# Substitutions in a minibinder against a limonene-1,2-epoxide hydrolase domain-containing protein

The binder covered a surface formed by three parts of its target, a limonene-1,2-epoxide hydrolase domain-containing protein from Pseudomonadota. These were a charged helix and the segment following it, a strand bearing isoleucines, and the C-terminal region, which ended in an extended loop. All structures were computer models, and effects on binding were predicted from those models rather than measured.

Target sequence: MVASTLSAEQKKDVFREMTQAWEAKDWQKCASLFAPDGVLHSVMLDPCVGRQAFLERIEKAAKPNKHVKLHIQRMGTADEALIVERIDEIIIDGVGRSVPTVGILEFDGALISLWREYYDRPTLLKALGLSADPHA

Starting sequence of the 86-residue minibinder: SYKEEKKIMGNLIKQIEKASPDPAYAGGVEQVKIRVKDYLDKLAAAPKSEWNALEDKFYAELMQYLIDQGMYEQAKIAYAYYNADI

The predicted pose of the binder on its target:
């Protein structure tokens, strides 16, 4: 029995929906796209396990003077996973800095079960104005 | 988590200490440590639903204190920590 799966185009649409919600700071909508036990995982950090933990994480990151734009460069699938190349633009006090990122997304039905992120962490830290990793 | 926040605060203190070699800043650095301890104590006592508000207040007050002390580079470090997220 083949489990319910999204087509490649449907997976892309879910991620486009995520980027739109994120840019609109609609955190509840962002969280709704995750399975209840879905995982957000930047590979150099501990995994963020569960929809509620994901919501708390992204709400903590939300600052009035900070805006993030997720510029999708290309998307494709491999072994049912969605692969997304982005350039994330982090705008603080109107000054934007960019972080190239690759995300791998897995799905349980129509909901995100895993969102793994690969990026150069020193580049991200520099974009945030940091000389050392707060999580080190 | 509380464990992660404690680690982040330790690193904030280290970065502010590193930026504050002039003995004139020693009192300000000590006040940073006091404020961090107070913040962590408040987090430990509060439900997670209140943590974002506690964080906002902590950083706003810390940055204002540092600015008032002329510790501008240290205030910029605190601001970067406030905006840090992936």
């Amino acid at each position: 029995m083949v489990a319910s799966t999204l087509s490649a185009e449907q997976k892309k649409d879910v991620f486009r929906e995520m980027t739109q919600a994120w840019e609109a700071k609609d955190w509840q909508k962002c969280a709704s796209l995750f399975a209840p036990d879905g995982v957000l995982h930047s590979v150099m950090l501990d995994p963020c396990v569960g929809r509620q933990a994901f919501l708390e994480r992204i709400e903590k990151a939300a600052k009035p003077n900070k805006h993030v734009k997720l510029h999708i460069q290309r998307m494709g699938t491999a072994d049912e996973a969605l692969i997304v190349e982005r350039i994330d633009e982090i705008i603080i006090d109107g000054v934007g800095r960019s972080v190239p990122t690759v995300g791998i997304l897995e799905f349980d039905g129509a909901l995100i079960s895993l969102w793994r992120e690969y990026y150069d962490r020193p580049t991200l830290l520099k974009a945030l104005g940091l000389s050392a990793d707060p999580h080190a | 988590s509380y464990k992660e926040e404690k680690k982040i605060m330790g690193n904030l203190i280290k970065q502010i200490e590193k930026a504050s070699p002039d003995p004139a800043y020693a009192g300000g650095v000590e006040q940073v440590k006091i404020r961090v301890k107070d913040y962590l104590d408040k987090l430990a006592a509060a439900p997670k639903s209140e943590w974002n508000a506690l964080e906002d207040k902590f950083y706003a007050e810390l940055m204002q204190y540092l600015i008032d002390q002329g510790m501008y580079e240290q205030a910029k470090i605190a601001y970067a920590y406030y905006n840090a997220d992936i």

In the starting model, the binder's first helix lay along the target's C-terminal tail, from Ser131 to Ala136. Glu5 in that helix, with Lys48 and Glu55 in the third, formed salt bridges to the target's charged patch of Glu56, Lys60 and Lys63. The binder's fourth helix reached both Ile92 in the target's strand and Leu130 in its tail. At each step, substitutions were made in the best binder so far, termed the reference, and the variant was compared with it.

## 1. Asparagine 11 to lysine

Changing asparagine 11 to lysine in the first helix was predicted to impair binding severely. The asparagine had rested against target Pro134 and hydrogen-bonded to the backbone of Pro134 and Ala136. With lysine, the binder could not be placed reliably. A long, charged side chain probably could not reproduce the bonding geometry of the short amide.

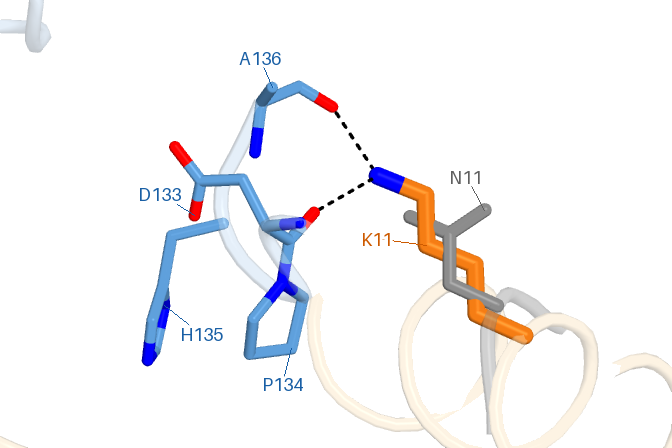
Asparagine 11 (gray) to lysine (orange), with target Asp133, Pro134, His135 and Ala136 in blue. Each close-up shows one of several predicted models, with close polar atoms joined by dashes; only those that persist from model to model count as bonds in the text.

## 2. Glutamate 4 to serine and isoleucine 8 to serine

The calculation disfavored the pairing of glutamate 4 to serine with isoleucine 8 to serine. In the reference's first helix, Glu4 had no consistent partner, whereas Ile8 lay against target Pro134 and His135. The variant's position on the target was uncertain. Loss of nonpolar contact with those rings was a plausible cause, although the substitutions were not tested separately.

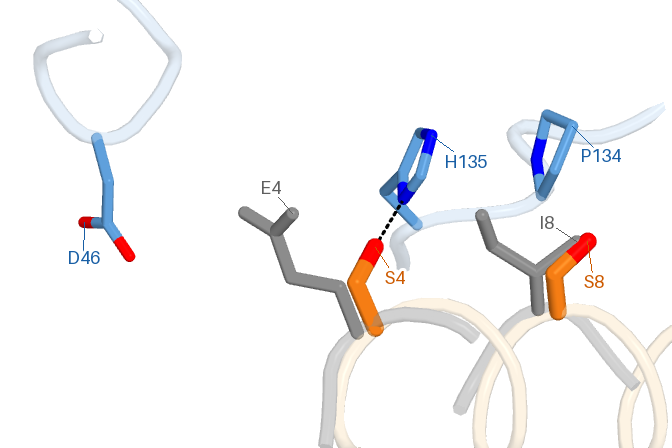
Isoleucine 8 to serine and glutamate 4 to serine, with target Asp46, Pro134 and His135.

## 3. Asparagine 11 to tyrosine

The substitution of asparagine 11 to tyrosine was predicted to be highly damaging. The reference's hydrogen bonds to the backbone of target Pro134 and Ala136 gave way to a model with no dependable binding arrangement. Together with the lysine result, this suggested that the site needed a compact polar group and had little use for a larger side chain.

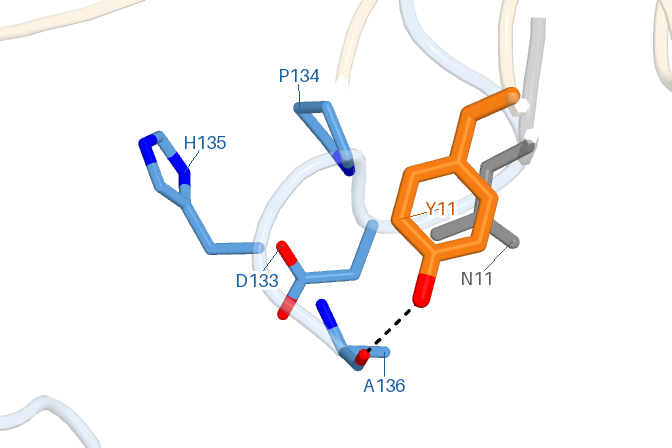
Asparagine 11 to tyrosine, beside target residues Asp133 through Ala136.

## 4. Tyrosine 81 to tryptophan

In the fourth helix, changing tyrosine 81 to tryptophan was predicted to improve binding. The tryptophan kept the tyrosine's contacts with target Leu130 and Pro134 and also reached Ala132. Elsewhere, binder Ala84 gained contact with target Leu130, while binder Tyr79 lost contact with target Ile92. The broader indole ring appeared to cover the tail's nonpolar side chains more fully, and the variant became the reference.

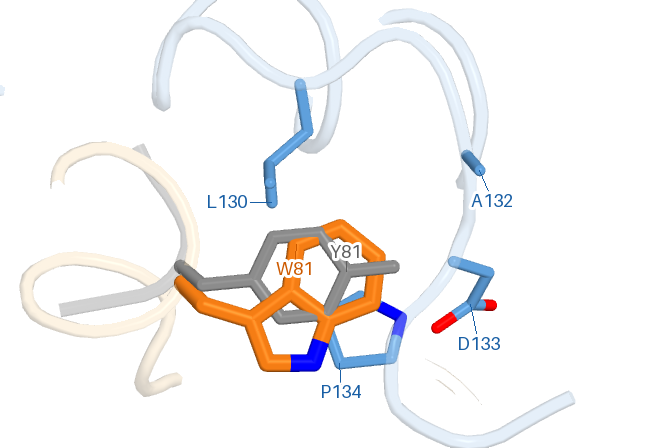
Tyrosine 81 to tryptophan, with target Leu130, Ala132, Asp133 and Pro134.

## 5. Lysine 48 to asparagine and asparagine 52 to aspartate

With lysine 48 changed to asparagine and asparagine 52 to aspartate, both in the third helix, the modelled interaction got weaker. Position 48 lost a marginal contact with target Glu56. Position 52 exchanged a hydrogen bond to the backbone of target Glu59 for a glancing approach to Lys60. Binder Ala84 also lost contact with target Leu130, and binder Asp85 lost its backbone hydrogen bond to target Lys66. Aspartate lacks the amide donor of asparagine, which may have contributed.

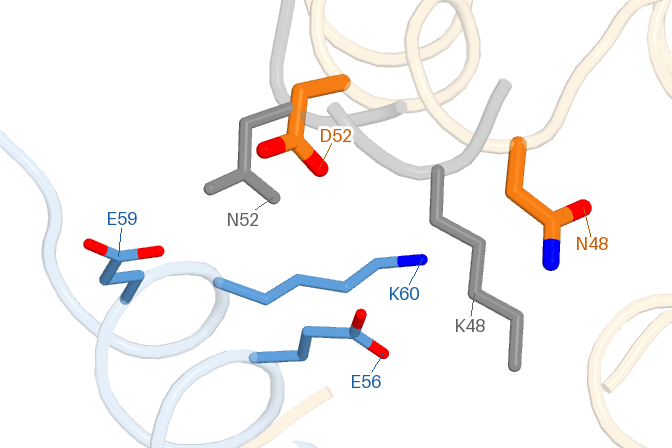
Asparagine 52 to aspartate and lysine 48 to asparagine, with target Glu56, Glu59 and Lys60.

## 6. Lysine 7 to arginine and alanine 80 to leucine

Together, lysine 7 to arginine and alanine 80 to leucine were predicted to boost binding. In the first helix, Lys7 had hydrogen-bonded to the backbone of target His135, whereas arginine lay against His135 and Ala136. In the fourth helix, leucine retained the alanine's contact with target Leu130 and added Gly129. Binder Ile86 gained contact with target Ile90, although binder Ala84 drew away from target Leu130. The larger side chains may have covered more of the tail, but their separate effects were unknown. Both were carried forward.

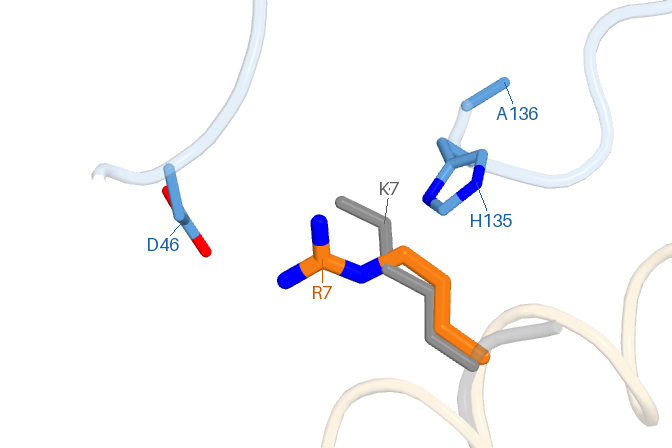
Lysine 7 to arginine, with target Asp46, His135 and Ala136.

## 7. Isoleucine 8 to valine and methionine 63 to histidine

The combination of isoleucine 8 to valine and methionine 63 to histidine was favored by the calculation. Valine, smaller but still branched and nonpolar, preserved the contacts with target Pro134 and His135. Binder position 63, in the third helix, made no lasting contact before or after, and binder Leu80 loosened its contact with target Gly129. The contacts did not explain the gain. Both substitutions entered the reference.

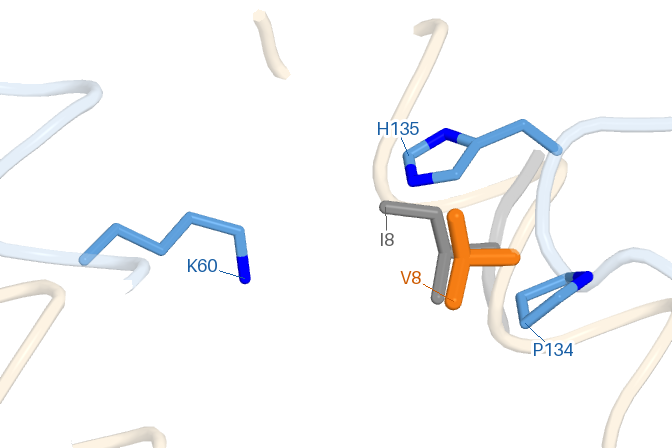
Isoleucine 8 to valine, with target Lys60, Pro134 and His135.

## 8. Proline 21 to lysine and tryptophan 81 to tyrosine

Changing proline 21 to lysine while returning tryptophan 81 to tyrosine was predicted to diminish binding. Neither residue at loop position 21 engaged the target consistently. Tyrosine still met target Leu130 and Pro134, but both it and binder Gln15 lacked the reference's contact with target Ala132. This mirrored step 4 and pointed to the smaller ring as the likely cause, though an effect of the loop substitution remained possible.

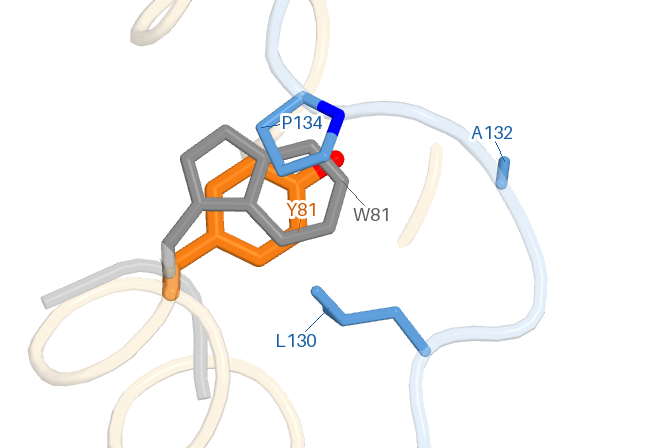
Tryptophan 81 to tyrosine, with target Leu130, Ala132 and Pro134.

## 9. Glutamate 55 to lysine and aspartate 85 to asparagine

The variant combining glutamate 55 to lysine with aspartate 85 to asparagine was strongly disfavored by the calculation. Binder Glu55 had formed salt bridges with target Lys60 and Lys63. Asp85, in the binder's terminal loop, had touched target Ala61 and hydrogen-bonded to His135 and, through the backbone, to Lys66. No trustworthy arrangement emerged for the variant. A positive charge facing the target's lysines probably caused repulsion, but neutralizing position 85 could also have mattered.

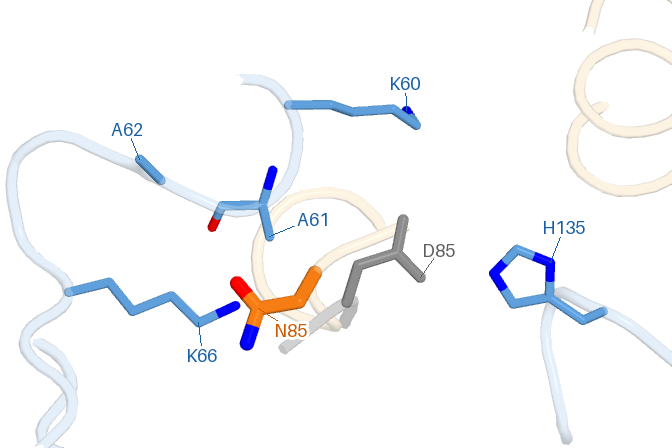
Aspartate 85 to asparagine, with the variant overlaid on the earlier design's pose near target Lys60, Ala61, Lys66 and His135.

## 10. Glutamate 55 to lysine and alanine 84 to leucine

When glutamate 55 to lysine was paired with alanine 84 to leucine, the modelled interaction became much weaker. Ala84, in the binder's terminal loop, had only grazed target Lys66, Leu128, Leu130 and Pro134, and the variant could not be positioned with confidence. The shared charge reversal opposite target Lys60 and Lys63 was again a likely cause, although the bulkier leucine may have carried its own cost.

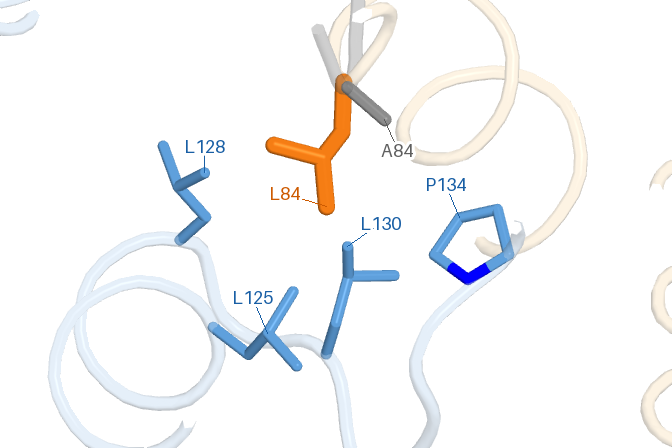
Alanine 84 to leucine, with target Leu125, Leu128, Leu130 and Pro134.

## 11. Lysine 48 to histidine and leucine 80 to threonine

Lysine 48 to histidine, made alongside leucine 80 to threonine, was predicted to impair binding. Both positions made only faint contacts before and after, the first with target Glu56 and the second with target Leu128, Gly129 and Leu130. Binder Ala84 regained contact with target Leu130, so the contacts offered no clear explanation. Reduced positive charge at position 48, or threonine's poorer fit to a helix, might have been responsible.

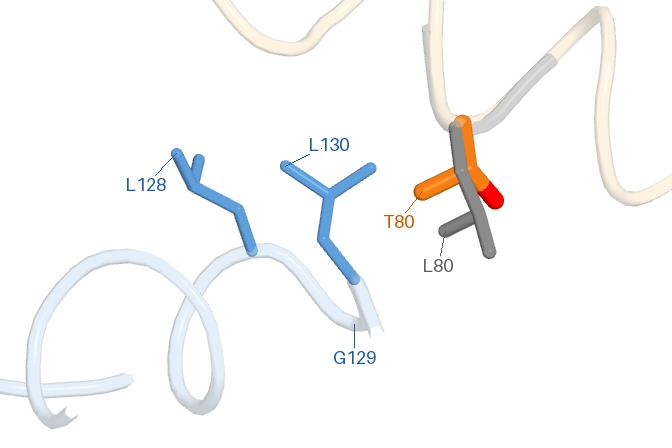
Leucine 80 to threonine, with target Leu128, Gly129 and Leu130.

## 12. Glutamine 15 to alanine

Shortening glutamine 15 to alanine was predicted to be tolerated, with essentially no change in binding. It removed a contact between the binder's first helix and target Ala132, which therefore seemed to contribute little. The reference kept glutamine.

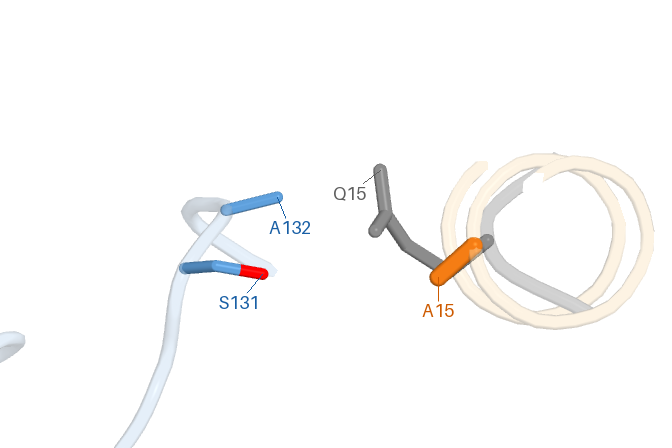
Glutamine 15 to alanine, with target Ser131 and Ala132.

## 13. Asparagine 52 to tyrosine and tyrosine 82 to tryptophan

Changing asparagine 52 to tyrosine and tyrosine 82 to tryptophan was predicted to diminish binding sharply. Binder Asn52 had lain against target Lys60, and binder Tyr82 against target Lys63 and Pro64. The variant had no well-defined binding mode. One or both larger side chains may have crowded this region, where the target's lysines also formed salt bridges with the binder.

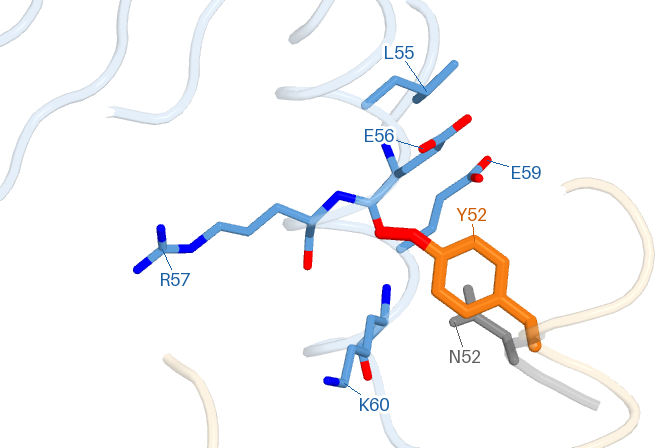
Asparagine 52 to tyrosine, with target Leu55, Glu56, Arg57, Glu59 and Lys60.

## 14. Asparagine 83 to glutamine

Lengthening asparagine 83 to glutamine, at the end of the fourth helix, was strongly disfavored by the calculation. Glutamine kept the backbone hydrogen bond to target Lys66 and the contact with Ile92, and it also reached Lys63. However, binder Asp85 lost its hydrogen bonds to target Lys66 and His135, and binder Ile86 parted from target Ile90. The extra methylene group appeared to displace the binder's terminal loop, at a cost that outweighed the local gain.

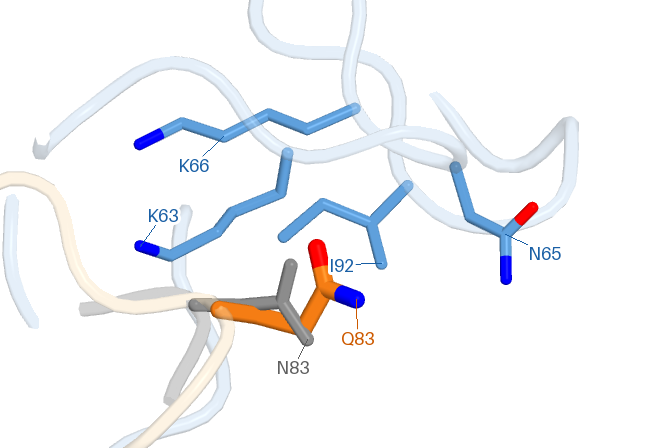
Asparagine 83 to glutamine, with target Lys63, Asn65, Lys66 and Ile92.

## 15. Arginine 7 to lysine and asparagine 83 to threonine

Returning arginine 7 to lysine and changing asparagine 83 to threonine weakened the modelled interaction. Lysine kept the contacts with target His135 and Ala136 and added a hydrogen bond to the His135 backbone. Threonine preserved the interactions with target Lys66 and Ile92. Binder Gln15 and Ala84 gained hydrogen bonds to target Ser131 and Lys66, respectively, and binder Asp85 met target Lys63. As in step 14, however, Asp85 lost its bond to target His135 and binder Ile86 left target Ile90. The recurrence suggested that asparagine helped position the terminal loop, although the threonine's effect was not isolated.

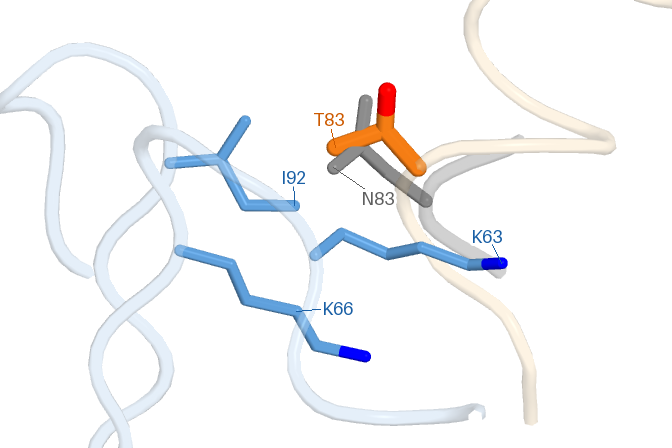
Asparagine 83 to threonine, with target Lys63, Lys66 and Ile92.

## 16. Glutamate 5 to aspartate

The substitution of glutamate 5 to aspartate left predicted binding about the same. The shorter acid maintained the salt bridge from the first helix to target Lys60, while binder Arg7 lost contact with target Ala136. Charge seemed to matter more than reach, perhaps because the flexible lysine could adjust. Glutamate stayed in the reference.

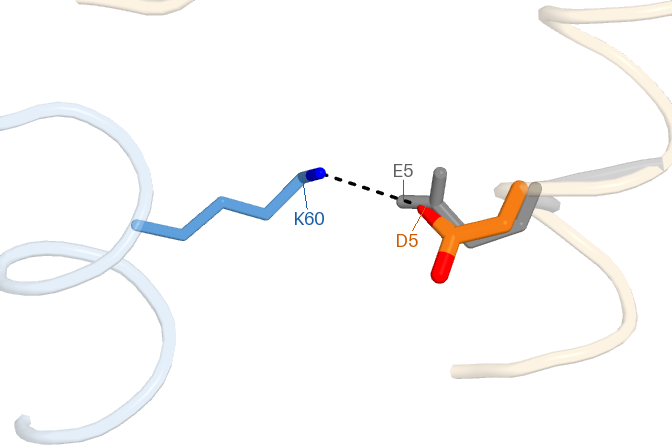
Glutamate 5 to aspartate, with target Lys60.

## 17. Alanine 84 to leucine and aspartate 85 to glutamate

Alanine 84 to leucine, combined with aspartate 85 to glutamate, was predicted to be severely damaging. Leucine turned slight contacts with target Leu128 and Leu130 into closer ones. Glutamate retained the aspartate's interactions with target Ala61, Lys66 and His135 and added a salt bridge to Arg57. Binder Arg7 gained a hydrogen bond to the backbone of target His135, and binder Asn52 lost contact with target Lys60. These mostly added contacts did not account for the outcome. Strain from larger residues in the terminal loop was one possibility, also compatible with step 10.

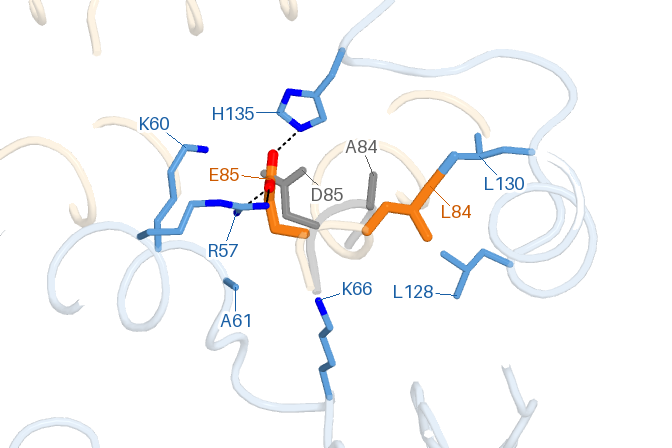
Aspartate 85 to glutamate and alanine 84 to leucine, with target Arg57, Ala61, Lys66, Leu128, Leu130 and His135.

## The resulting design

The best design was the reference established in step 7. It carried lysine 7 to arginine, isoleucine 8 to valine, methionine 63 to histidine, alanine 80 to leucine and tyrosine 81 to tryptophan. The calculation strongly favored it over the starting binder, and its interface was modelled with confidence.

Final sequence: SYKEEKRVMGNLIKQIEKASPDPAYAGGVEQVKIRVKDYLDKLAAAPKSEWNALEDKFYAELHQYLIDQGMYEQAKIAYLWYNADI

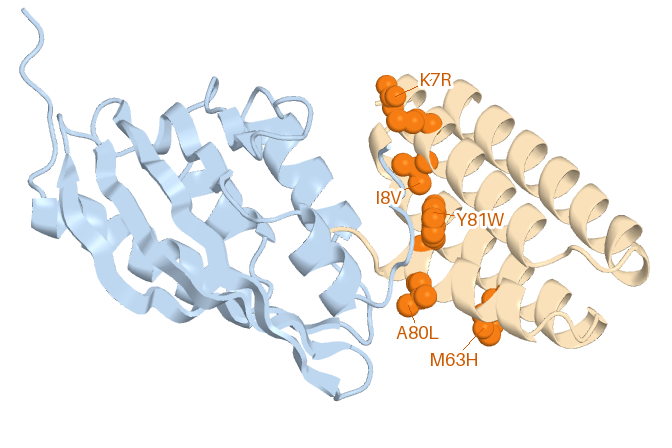
The whole final complex, with the target in pale blue, the binder in pale orange and the side chains that differ from the start as orange spheres.

## What the predictions favored

Along the target's tail, the predictions favored a broad aromatic ring at binder position 81, where tryptophan spanned target Leu130, Ala132 and Pro134, and a short amide at position 11, where asparagine bonded to the target's backbone. Single substitutions supported both preferences. Arginine at binder position 7, a small nonpolar valine at 8 and leucine at 80 were favored only within pairs, as was histidine at 63, which had no consistent target partner. Binder Gln15 appeared dispensable.

Opposite target Lys60 and Lys63, the favored designs presented acids: glutamate at binder position 55, and either glutamate or aspartate at 5. Near target Lys66 and Ile92, the calculation preferred asparagine at binder position 83, followed by the compact Ala84 and Asp85, with Ile86 reaching target Ile90.

The clearest binder substitutions to avoid were lysine or tyrosine at 11 and glutamine at 83. Paired substitutions also argued, less directly, against a positive charge at 55, serine at 8, aspartate at 52 and added bulk at 52, 82, 84 or 85. Around the binder's terminal loop, the predictions favored keeping the existing short side chains, even where replacements offered new contacts.